Interviewer: How does a small helical binder grip a surface where charged side chains surround hydrophobic patches? That is the problem posed by this methyltransferase domain-containing protein from Thermococci.

The target sequence is: MGFKEYYRVFPTYTDINSQEYRSRIETLEPLLMKYMKKRGKVLDLACGVGGFSFLLEDYGFEVVGVDISEDMIRKAREYAKSRESNVEFIVGDARKLSFEDKTFDYVIFIDSIVHFEPLELNQVFKEVRRVLKPSGKFIMYFTDLRELLPRLKESLVVGQKYWISKVIPDQEERTVVIEFKSEQDSFRVRFNVWGKTGVELLAKLYFTKEAEEKVGNYSYLTVYNPK

The starting 79-residue minibinder is: LFTPEEEKEALRKVFRKYISILQDELEETKKQVKEAEKLHKANPGNEDIRELLKDLQDHKIDTIYDKPYFKKQLKKVSQ

Designer: It has to cover the patches while accommodating the charges. Binder helix 1 lies against target P118, L119 and the stretch from T197 to L205, while helix 2 faces R146 and residues Q171 to R174. All structures and binding effects here are computed, not measured. Each mutant is compared with the parent, the best design so far.

Interviewer: What happens with A10N and F15G in the binder?

Designer: Predicted affinity decreases sharply, and no reliable pose emerges. In helix 1, A10 only grazes target L205, whereas F15 rests on P118 and L119. Losing that ring is the likelier cause, though the mutations aren't separated.

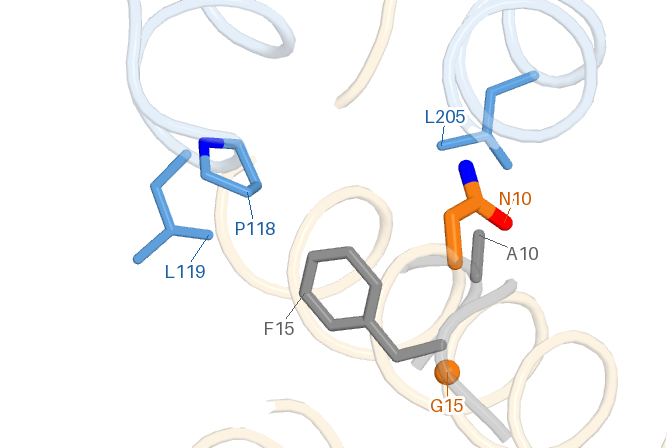
F15G and A10N near target P118, L119 and L205, overlaid on the parent's pose, with old side chains gray, new ones orange and target residues blue. Each close-up shows one of several predicted models, with close polar atoms joined by dashes; some don't hold up in repeat predictions, and the text doesn't count them.

Interviewer: And Y69F with F70E, in helix 2?

Designer: Predicted binding is greatly reduced, again without a dependable pose. Both original rings contact target P118 and R174, and Y69 also meets E173. Replacing a ring with a charge beside proline seems costlier than dropping a hydroxyl, but either could matter.

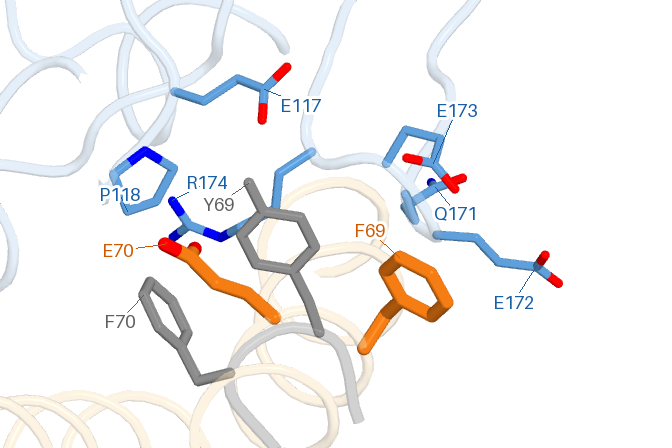
Y69F and F70E overlaid on the parent's pose, near target P118, E173 and R174.

Interviewer: What about L1M with D66W?

Designer: This mutant comes out ahead in the prediction and becomes the parent. M1, in the terminal loop, reaches target R129, where leucine had no steady partner. W66 gives up salt bridges to R146 and R174 and lies against them and V193. Binder D62 takes over the charge pairing, which may offset that loss, while F70 loses touch with R174.

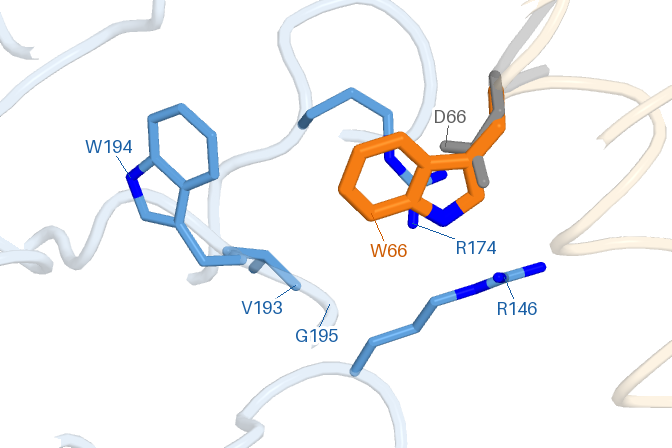
D66W beside target R146, R174 and V193.

Interviewer: How does M1Y with Y18F fare?

Designer: It is predicted to diminish binding severely, leaving no trustworthy pose. In the parent, M1 touches target R129, and Y18 in helix 1 covers T197, G198 and L201. Either the bulkier terminus or the missing hydroxyl could be responsible.

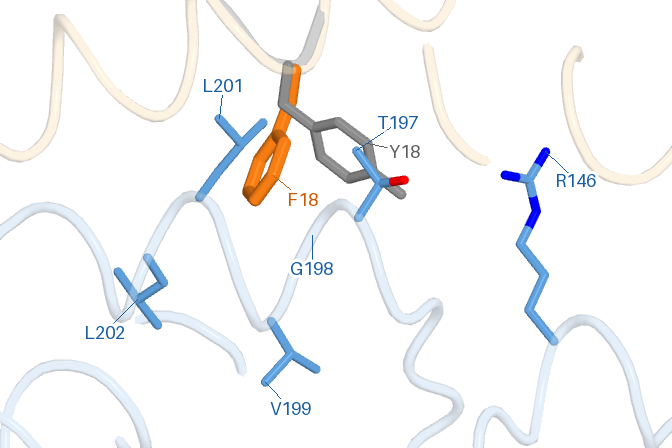
Y18F overlaid on the parent's pose, near target T197, G198 and L201.

Interviewer: Take H59K with F70Y, both in helix 2.

Designer: Predicted affinity increases, so both carry forward. H59 only brushed target R146, and K59 has no steady contact. Y70 sits on P118 as phenylalanine did. Removing histidine from beside an arginine or adding a hydroxyl might help, but the contacts don't explain the gain.

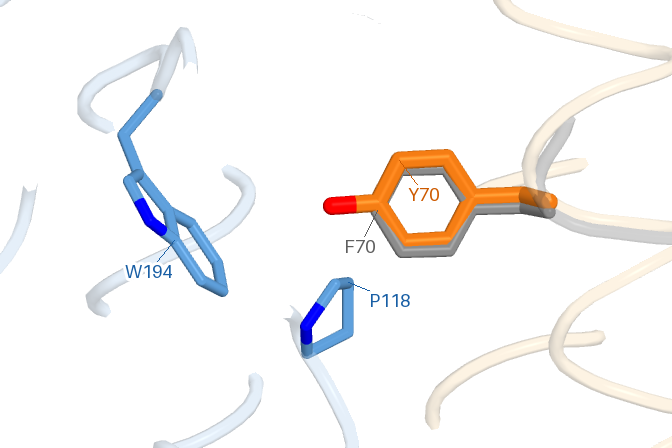
F70Y beside target P118 and W194.

Interviewer: What does D62F with Y69Q do?

Designer: It falls far behind in the prediction. F62 trades salt bridges with target R146 and R174 for contact with L149, P150 and P169. Q69 hydrogen-bonds to the backbone of Q171, E172 and R174 but leaves P118. The new contacts apparently cannot replace the charge pairing and aromatic cover.

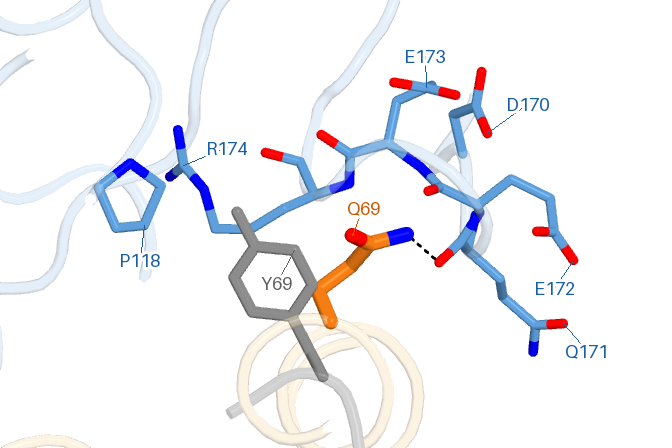
Y69Q near target P118 and Q171 to R174.

Interviewer: And W66D with P68A?

Designer: Predicted binding is improved, making this the new parent. D66 leaves target V193 and regains its salt bridges with R146 and R174. Position 68 has no steady target contact either way, but alanine suits a helix better than proline and may stabilize helix 2. The reversal also cautions against crediting tryptophan for the earlier gain.

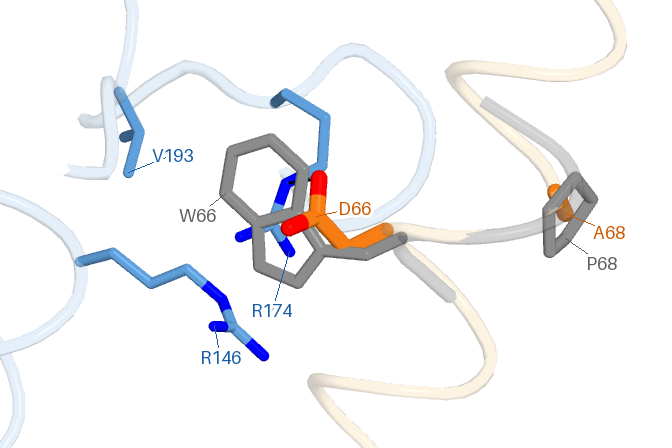
W66D and P68A, with target R146, R174 and V193.

Interviewer: What of I61V with K76L, also in helix 2?

Designer: Predicted binding is essentially unchanged, and the parent stays. Both residues at 61 just skim target Q171, and L76 touches L119 more lightly than lysine did. These positions look peripheral.

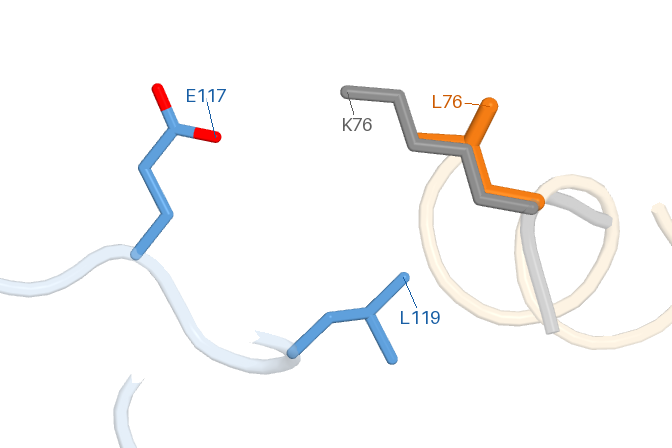
K76L near target E117 and L119.

Interviewer: Suppose we make D62S and Y69K.

Designer: That is expected to reduce affinity. S62 cannot form aspartate's salt bridges with target R146 and R174. K69 pairs with E117 and E173 but leaves P118, and binder Q73 gains hydrogen bonds to E117 and the L119 backbone. Lysine suits those acids, yet seemingly not enough to cover the losses.

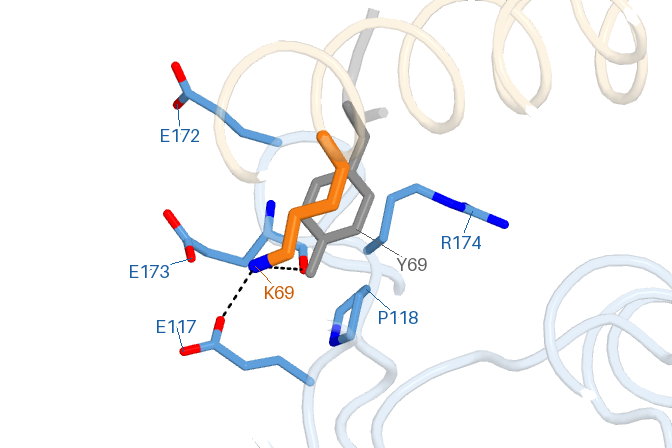
Y69K near target E117, P118 and E173.

Interviewer: How about K17A with Q73D?

Designer: Predicted affinity decreases steeply. A17, in helix 1, loses lysine's contact with target L201. D73 still meets P118, but brings negative charge toward E117, which may be unfavorable. Binder D62 also loses its salt bridges, so the effect may spread beyond the mutated positions.

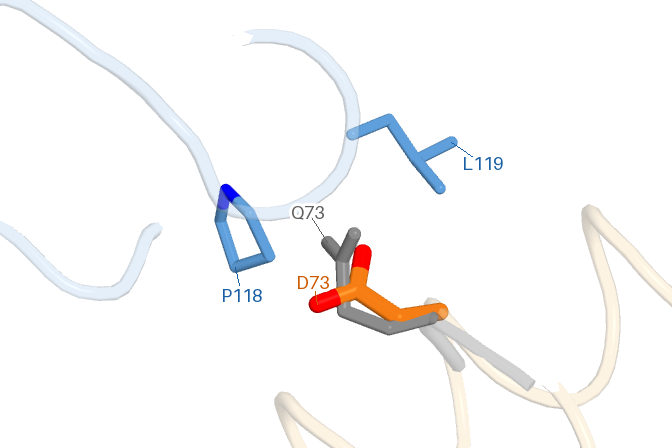
Q73D beside target P118 and L119.

Interviewer: And Y69K together with F15E?

Designer: Predicted binding is drastically reduced, with no credible pose. Both mutations remove rings from target P118, and E15 would put a charge against L119. Since the other K69 mutant keeps a pose, suspicion falls mainly on F15E.

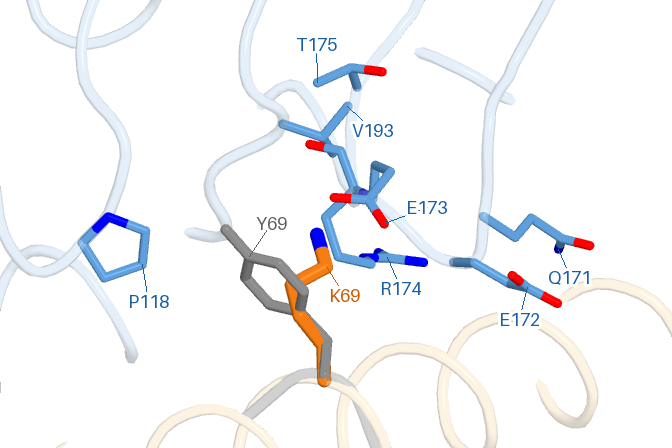
Y69K overlaid on the parent's pose, near target P118, E173 and R174.

Interviewer: What happens with L11K and D66L?

Designer: The mutant lands far behind in the prediction, and the binder sits differently. K11, in helix 1, loses leucine's contact with target N122. L66 abandons R146 and R174 for P118, L201 and L202. Adding a charge to one contact face and removing one from the other may upset their alignment with the target.

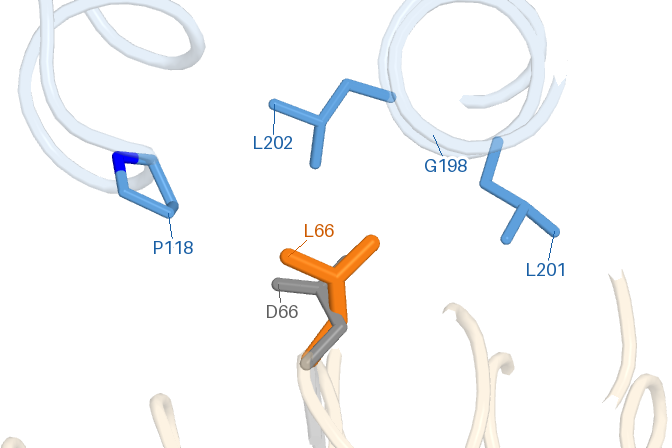
D66L near target P118, L201 and L202, with the parent overlaid on the new pose.

Interviewer: And I21Y with K76R?

Designer: Predicted affinity holds about level, so neither is kept. Y21, in helix 1, keeps isoleucine's contact with target T197 and adds a hydrogen bond. R76 stays on L119 and adds a salt bridge to E117. Such bonds may merely replace interactions with water.

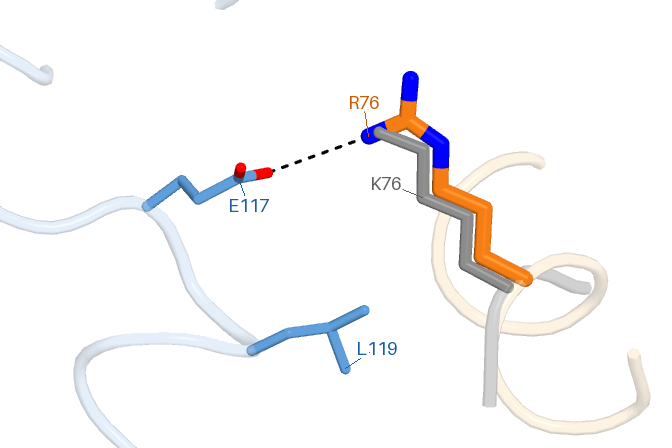
K76R beside target E117 and L119.

Interviewer: What about E25S with D66G?

Designer: That is predicted to diminish binding greatly. S25, in helix 1, loses glutamate's salt bridge to target R146, and G66 loses those to R146 and R174. The arginines lose acidic partners from both helices, and glycine may also loosen helix 2.

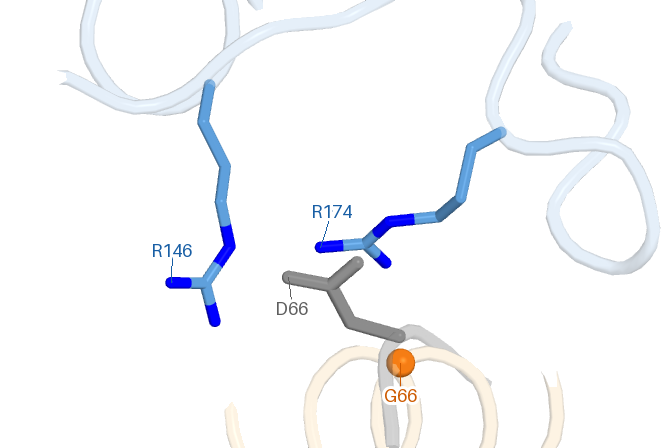
D66G near target R146 and R174.

Interviewer: How does E7Q with Y18F come out?

Designer: Predicted binding is reduced. Q7, in helix 1, loses the salt bridge to target K126, while F18 still covers T197, G198 and L201. That points toward the lost charge, although both F18 mutants fall behind, so the hydroxyl may matter too.

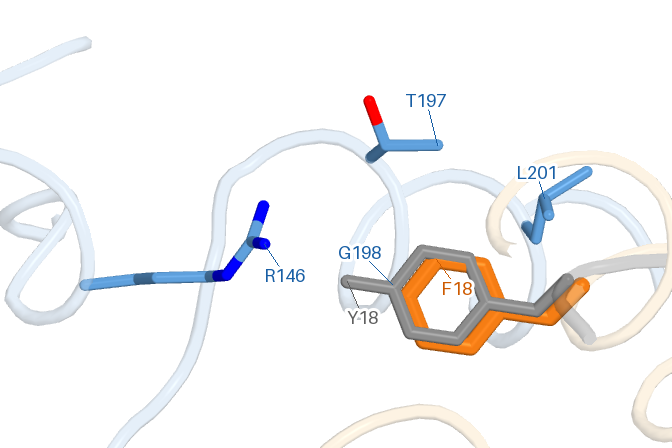
Y18F beside target T197, G198 and L201.

Interviewer: Which design is best overall?

Designer: The one carrying L1M, H59K, P68A and F70Y, with aspartate restored at 66. Its predicted affinity is far above the start's, and its interface is modelled with confidence.

Its sequence is: MFTPEEEKEALRKVFRKYISILQDELEETKKQVKEAEKLHKANPGNEDIRELLKDLQDKKIDTIYDKAYYKKQLKKVSQ

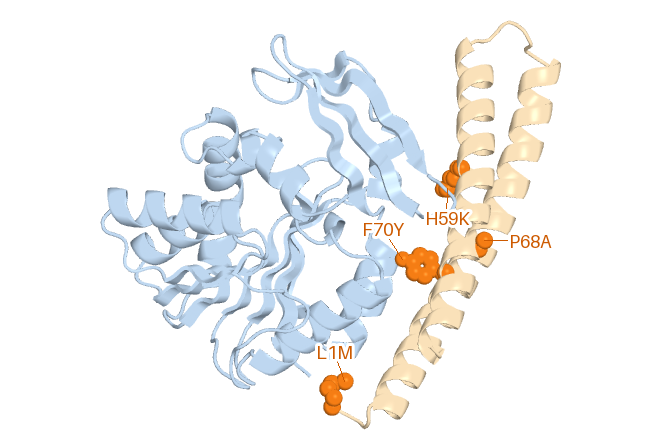
The final complex, with the target pale blue, the binder pale orange and side chains that differ from the start as orange spheres.

Interviewer: So what does this target want from a binder?

Designer: The predictions favor acids at binder positions 62 and 66, facing target R146 and R174, supported by E25 against R146 and E7 against K126. They favor aromatic rings at 15, 69 and 70 around P118, and tyrosine at 18 over T197, G198 and L201. L11, K17 and Q73 are worth keeping, and helix 2 may benefit from alanine at 68. Positions 21, 61 and 76 appear tolerant. Because the mutations come in pairs, these preferences are inferences, but the predictions argue against putting charges on the P118 patch, stripping acids from the arginines, or giving up a ring just to gain polar contacts.